# Nanobody variants against ribosomal RNA large subunit methyltransferase H

The target was ribosomal RNA large subunit methyltransferase H from Methylococcus capsulatus.

Target sequence: MQLNLVCVGERMPSWVNEGYEEYARRLPRECALMLREIAPGKRTRNCDIQRILADEGQRMLAAVGGNAHIVTLDVGGKDWSTRELAEVLARWLREGRDIALLVGGPDGLSDACRQRAAESWSLSRMTFPHPLVRVIVAEQLYRAWTLLNNHPYHR

Starting nanobody, numbered sequentially along the chain: EVQLVESGGGLVQPGGSLRLSCAASGFTLSDYLMSWVRQAPGKGLEWIGRINSEDIIVYNPSLQSLVTISRDNSKNTLYLQMNSLRAEDTATYYCARSKRGKPMEYDYWGQGTTVTVSS

Co-folded model of the target and the binder:
């Protein structure tokens, strides 16, 4: 099973890239985490945010396989604890389908992405900078995997 | 001394069910990642599934509809329930304890118990 983290946002600061890789490289082949960056739409003074979101969403959905299990990162999603995320990861591993984790840009995800989602995951009710979200997701997936496998990290 | 002893194997008709047991001694079974693994005659090892210390279970996707792993902590015993058995399920079944943080690397094995599915 492959985890595809599809994020709106390119050319991240080095600390973001390093933070993401710190945890992503620790995940084994059974649930390898792969990052796919989507160029953000240009936000000008008179821009139509809904059109920008729709374009970003179309490009995100084009980046995933047609048969992927889509999970959106959304404040309205399920507020999983570490144990609950581990149980979710176990279910994904049992099903064996590739997973696509969609992280929108500053204005969130398009309706098309949300409608395609099989599940929705909320990291927190708090607001995070979008570059940090990918780092948090990588760390949380690694933590969940370590819990599944009795690795001491999760403590 | 660490020991794992499987039991409950035998001859079963196709479509039948069987529950295997793995009695552990020398350690607390619920503190470790435990697996069931099988080997058909003349074949390599096939991983069936594992249960962690938090009772979270991961199955081989090809077998998940046929098997259920459980643990009774009061008896320090791991179980494998198998249903709708077929001839291709004929194998020696082992329980194994994983090395810390390495789910597919095992430091202790049982002797195995043989299941034969035949009419």
């Amino acid at each position: 099973m492959q985890l595809n983290l599809v994020c709106v946002g390119e050319r991240m600061p080095s600390w973001v890239n390093e933070g993401y890789e710190e945890y992503a490289r620790r995940l084994p082949r059974e649930c390898a985490l792969m990052l796919r960056e989507i160029a953000p739409g240009k936000r000008t003074r008179n821009c139509d945010i809904q059109r920008i979101l729709a374009d970003e969403g179309q490009r995100m959905l084009a980046a995933v396989g047609g048969n992927a299990h889509i999970v959106t990162l959304d404040v309205g999603g399920k507020d999983w604890s570490t144990r609950e995320l581990a149980e979710v990861l176990a279910r994904w591993l049992r099903e064996g389908r590739d997973i696509a984790l969609l992280v929108g840009g500053p204005d969130g995800l398009s309706d098309a992405c949300r409608q395609r989602a099989a599940e929705s995951w909320s990291l927190s009710r708090m607001t995070f900078p979008h570059p940090l979200v990918r780092v948090i997701v990588a760390e949380q997936l690694y933590r969940a995997w370590t819990l599944l496998n009795n690795h001491p990290y999760h403590r | 001394e660490v020991q794992l002893v499987e039991s409950g194997g035998g001859l079963v008709q196709p479509g039948g069910s069987l529950r295997l047991s793995c009695a552990a001694s020398g350690f607390t079974l619920s503190d470790y990642l435990m697996s069931w693994v099988r080997q058909a005659p003349g074949k390599g090892l096939e991983w069936i599934g594992r249960i962690n210390s938090e009772d979270i279970i991961v199955y081989n996707p090809s077998l998940q509809s046929l098997v259920t792993i459980s643990r009774d902590n009061s008896k320090n015993t791991l179980y494998l329930q198998m249903n709708s058995l077929r001839a291709e399920d004929t194998a020696t079944y082992y329980c194994a304890r994983s090395k810390r943080g390495k789910p597919m690397e095992y430091d202790y094995w049982g002797q195995g118990t043989t299941v034969t599915v035949s009419s």

All structures and binding changes here were computed, not measured.

## 1. L33H+R100E

Put simply, L33H+R100E was predicted to make the binder stick far less tightly than its parent, the starting design. Binder L33, in CDR1, had packed against target N149, and binder R100, in CDR3, against target P152. The mutant could not be placed reliably, so its contacts were unknown. Either the more polar histidine or the charge reversal may have been responsible. The parent was kept.

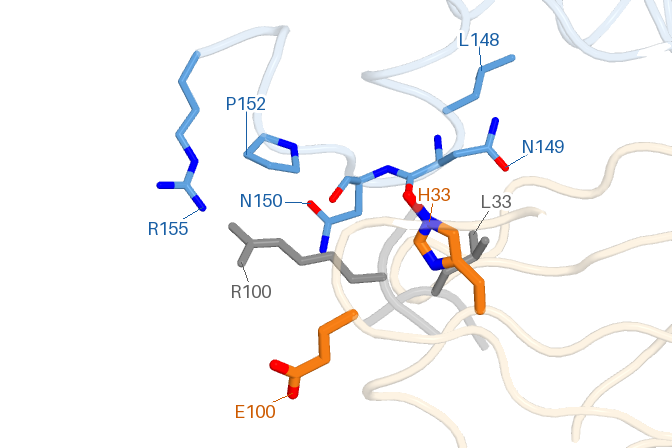
L33H+R100E near target L148, N149, N150, P152 and R155, with old side chains gray, new ones orange and target residues blue. These views use one predicted model apiece and draw its polar contacts as dashes; the discussion ignores those that don't recur across predictions.

## 2. Y32S

The binder was modified through Y32S, and its predicted affinity rose. At this CDR1 position, tyrosine and serine alike only grazed target N150. The differences lay elsewhere: binder G101 gained a backbone-to-backbone hydrogen bond with target N149, while binder D31 lost its backbone hydrogen bond to target N150. Removing the bulky ring may have let the loops settle differently. This mutant became the parent.

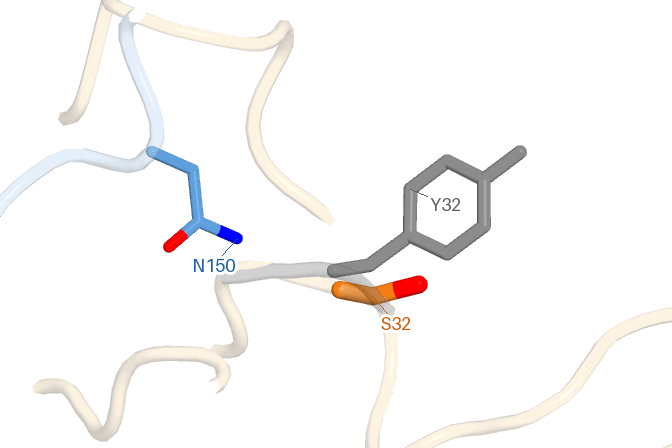
Y32S beside target N150.

## 3. I56R+G101Y

I56R+G101Y was flagged for a large predicted loss of affinity. Binder I56, in CDR2, had rested against target R83, E87 and L148, and binder G101, in CDR3, had made the backbone bond to target N149. No convincing bound arrangement emerged. Arginine may have been repelled by target R83, or tyrosine may have disfavored a backbone shape open to glycine. Neither edit was retained.

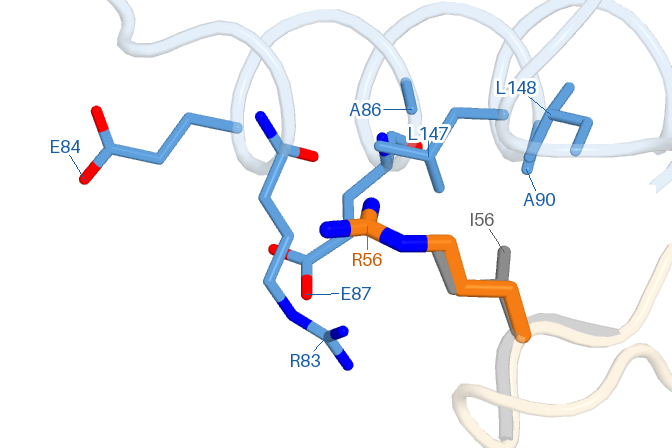
I56R laid onto the parent's pose, near target R83, E87 and L148.

## 4. R50K+P103V

With R50K+P103V on the binder, computed affinity decreased sharply relative to the parent. Binder R50, in CDR2, had formed a salt bridge with target E30 and a hydrogen bond to target N149. Binder P103, in CDR3, had packed against target W145 and N149.

The mutant's placement was uncertain. Lysine kept the charge but lacked arginine's broad hydrogen-bonding group, and valine lacked proline's backbone constraint, so either could have mattered. The parent stayed.

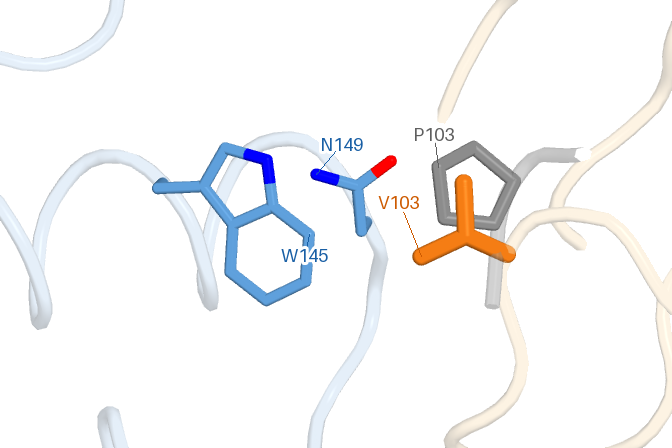
P103V beside target W145 and N149.

## 5. P103M

The P103M mutant showed greatly reduced predicted binding and was dropped. Here binder P103 changed alone, and that was enough to leave no dependable model of the complex. Its compact ring may have both fitted against target W145 and N149 and held CDR3 in shape, a combination that flexible methionine would struggle to supply.

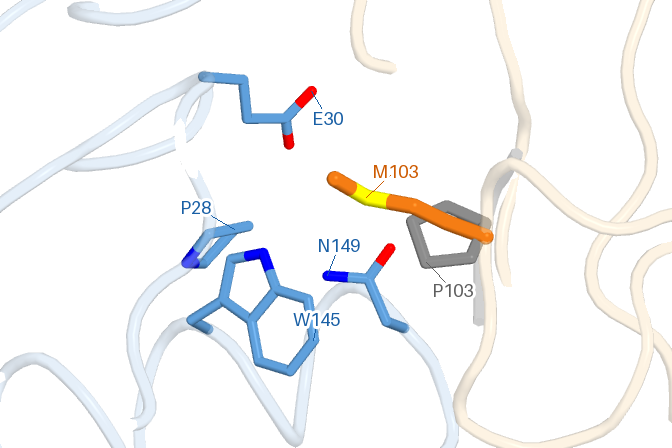
P103M with target P28, E30, W145 and N149.

## 6. R50S+R100G

In short, R50S+R100G was expected to make the binder hold the target much less tightly. The new contacts could not be established, but serine was presumably too short to reach target E30 and N149 as binder R50 had. Binder R100 had only brushed target N149 and N150, which made R50S the likelier cause, although glycine could also have loosened CDR3. The parent was unchanged.

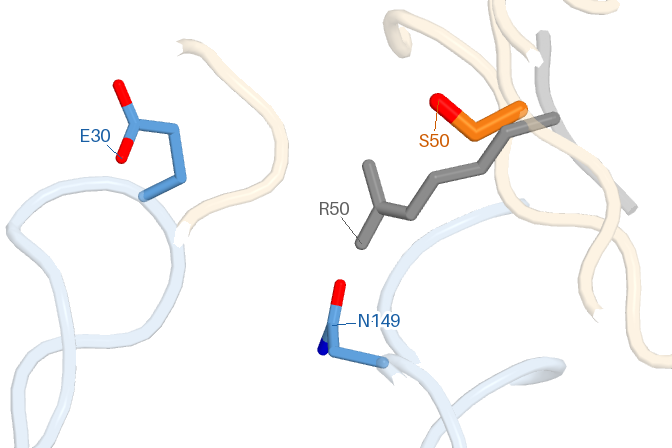
R50S with target E30 and N149.

## 7. G101W+P103Q

The binder was altered through G101W+P103Q, and its modelled affinity fell. Binder W101 packed against target N149, H151 and P152, in place of glycine's backbone bond. Binder Q103 hydrogen-bonded to target E30 and N149, in place of proline's packing against target W145 and N149.

Farther away, binder I57 and Q64 lost their hydrogen bonds with target R94. The new CDR3 contacts may therefore have come at the price of shifting the rest of the interface. Both edits were discarded.

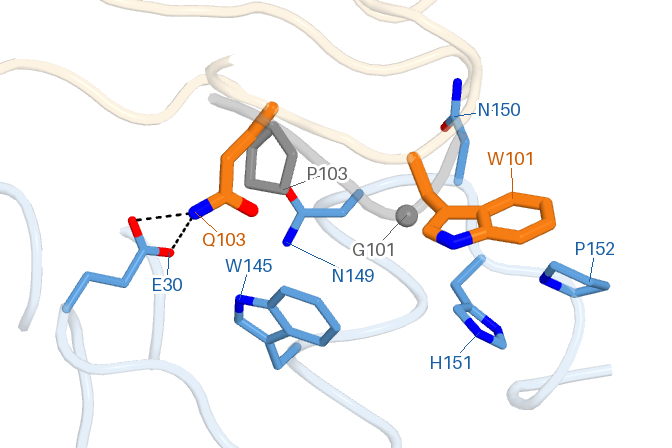
G101W+P103Q among target E30, W145, N149, N150, H151 and P152.

## 8. R50Q+I56T

The prediction flagged R50Q+I56T for a steep loss of affinity. Neutral glutamine could not reproduce the salt bridge from binder R50 to target E30. Threonine offered less nonpolar surface than binder I56 had presented to target R83, E87 and L148. Either loss was a plausible cause, but there was no trustworthy structure to inspect. The parent was retained.

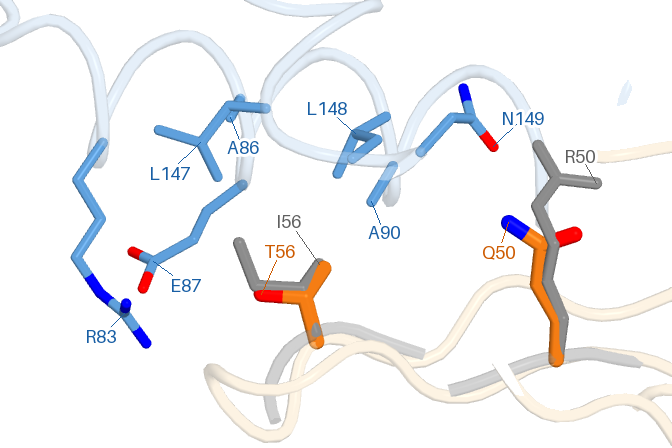
R50Q+I56T laid onto the parent's pose, near target R83, E87, L148 and N149.

## 9. R50S+Y59Q

For R50S+Y59Q, predicted affinity dropped far below the parent's. Serine again removed the charge that had paired with target E30, while glutamine replaced binder Y59, a CDR2 aromatic that had lain against target R94. How the mutant would sit remained unclear, and it was set aside. Repeated losses cast suspicion on replacing binder R50, though another edit had always accompanied that change.

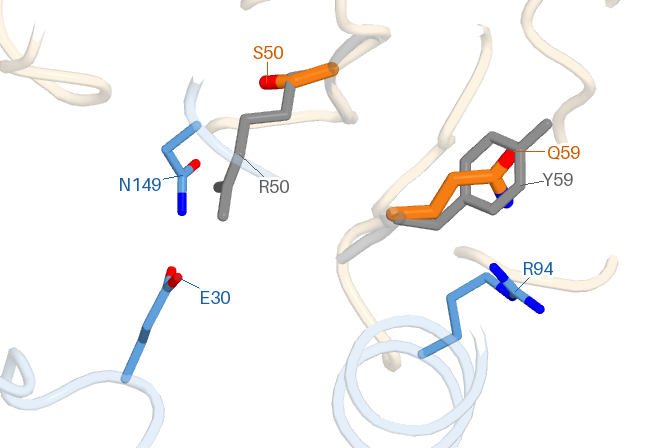
R50S+Y59Q laid onto the parent's pose, with target E30, R94 and N149.

## 10. D31K+Y59H

The D31K+Y59H mutant showed improved predicted binding and became the parent. In CDR1, binder K31 only skimmed target N150, as aspartate had. Binder H59 lightly touched target L93 and R94, whereas tyrosine had packed against that arginine, and binder framework residue Q64 lost its hydrogen bond to the target R94 backbone. These contacts did not explain the gain, and neither edit could be credited alone.

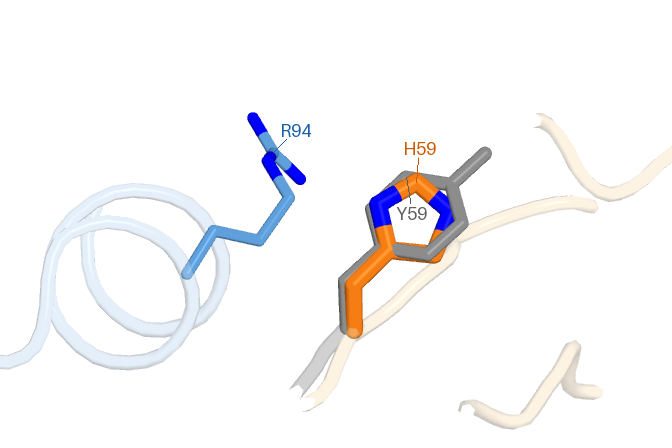
Y59H beside target R94.

## 11. S32D+N52R

Put simply, S32D+N52R was predicted to weaken the binder's grip greatly. Binder S32 had made only glancing contact with target N150. Binder N52, in CDR2, had hydrogen-bonded to the backbone of target L147 and L148 and packed against the latter. The mutant had no reliable placement. Arginine may have been too long for asparagine's site, though aspartate's added charge could have contributed. The parent stood.

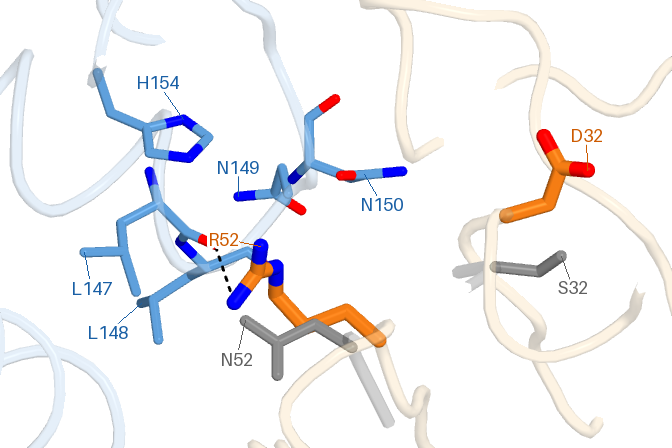
S32D+N52R near target L147, L148, N149, N150 and H154.

## 12. H59W+R100P

The binder was changed through H59W+R100P, and its computed affinity rose. Binder W59 packed against target R94, where histidine had made only light contact. A broad aromatic ring generally suits arginine's flat, charged end. Binder P100 packed against target N150, replacing the hydrogen bond that R100 had made to that residue's backbone in this parent. Proline may also have steadied CDR3. Their separate contributions were unknown, and both edits were carried forward.

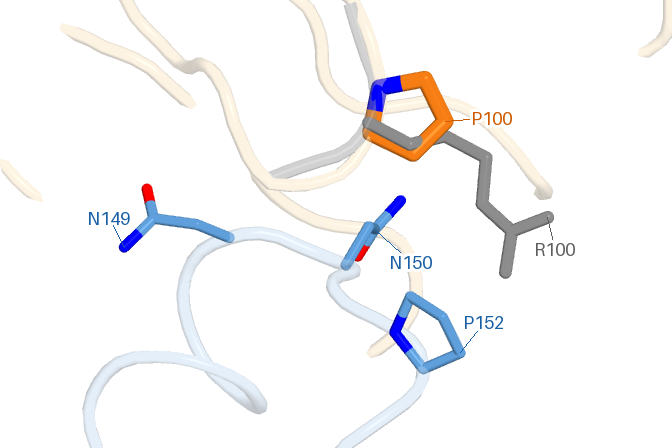
R100P with target N149, N150 and P152.

## 13. N52W

N52W was flagged for a severe loss of predicted affinity and was not kept. The complex could not be modelled with confidence. Tryptophan probably could neither fit where binder N52 had sat nor reproduce its amide's hydrogen bonds to the backbone of target L147 and L148.

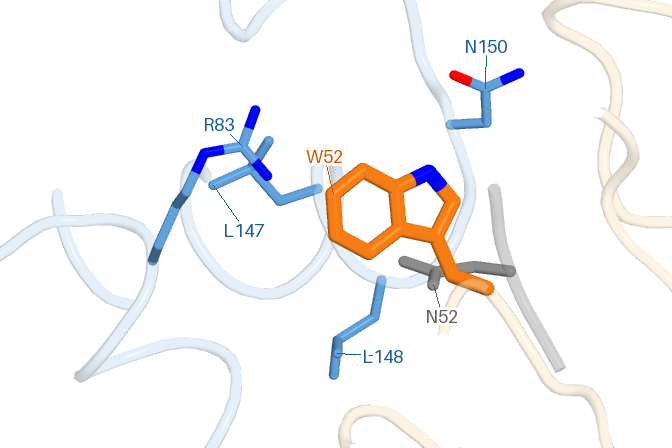
N52W near target R83, L147, L148 and N150.

## 14. S53M+V58I

With S53M+V58I, modelled affinity decreased relative to the parent. Both edits lay in CDR2. Binder M53 kept the backbone hydrogen bond to target N150 but exchanged serine's side-chain bond for packing. Binder I58 retained valine's contacts with target A90 and L93 and also reached target L148. The lost hydrogen bond may have outweighed the added packing, or isoleucine may have crowded its site. The parent remained.

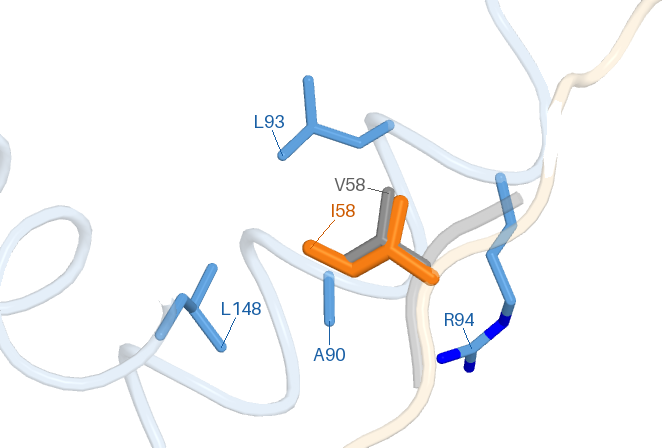
V58I among target A90, L93, R94 and L148.

## 15. N52F

The N52F mutant showed much weaker predicted binding and was rejected. No credible bound structure was obtained. Phenylalanine's side chain had no way to make the hydrogen bonds from binder N52 to the target backbone. Taken with the arginine and tryptophan mutants, this suggested a site suited to a small polar residue.

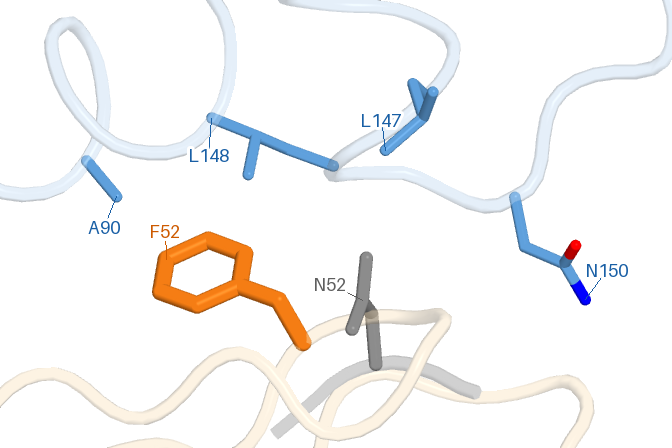
N52F near target A90, L147, L148 and N150.

## The final design and what the target favored

The best design came from mutant 12. It differed from the start by D31K+Y32S+Y59W+R100P and was predicted to bind far better, with a confidently modelled interface.

Final sequence: EVQLVESGGGLVQPGGSLRLSCAASGFTLSKSLMSWVRQAPGKGLEWIGRINSEDIIVWNPSLQSLVTISRDNSKNTLYLQMNSLRAEDTATYYCARSKPGKPMEYDYWGQGTTVTVSS

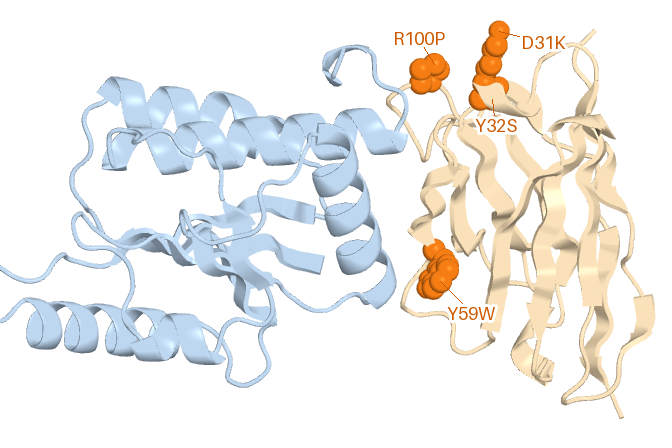
The final complex, with the target pale blue, the binder pale orange and side chains differing from the start as orange spheres.

The predictions favored a binder that met target L147 to N150, where a helix gave way to a loop, with small polar CDR2 side chains. Binder N52 bonded to the target backbone, and binder S53 to target N150. Complementary charges flanked them, with binder R50 facing target E30 and binder E54, which was never varied, facing target R83.

Along the target helix from R83 to R94, the favored design used aliphatic binder residues I56 and V58, a backbone hydrogen bond from I57, and aromatic W59. Near target W145, N149 and N150, it used binder L33 and the compact CDR3 residues P100, G101 and P103, with serine preferred to tyrosine at binder position 32.

The clearest things to avoid in the binder were bulky aromatics at 52 and methionine at 103. On the less direct evidence of paired edits, the predictions also argued against replacing R50, making I56 polar or charged, and enlarging G101.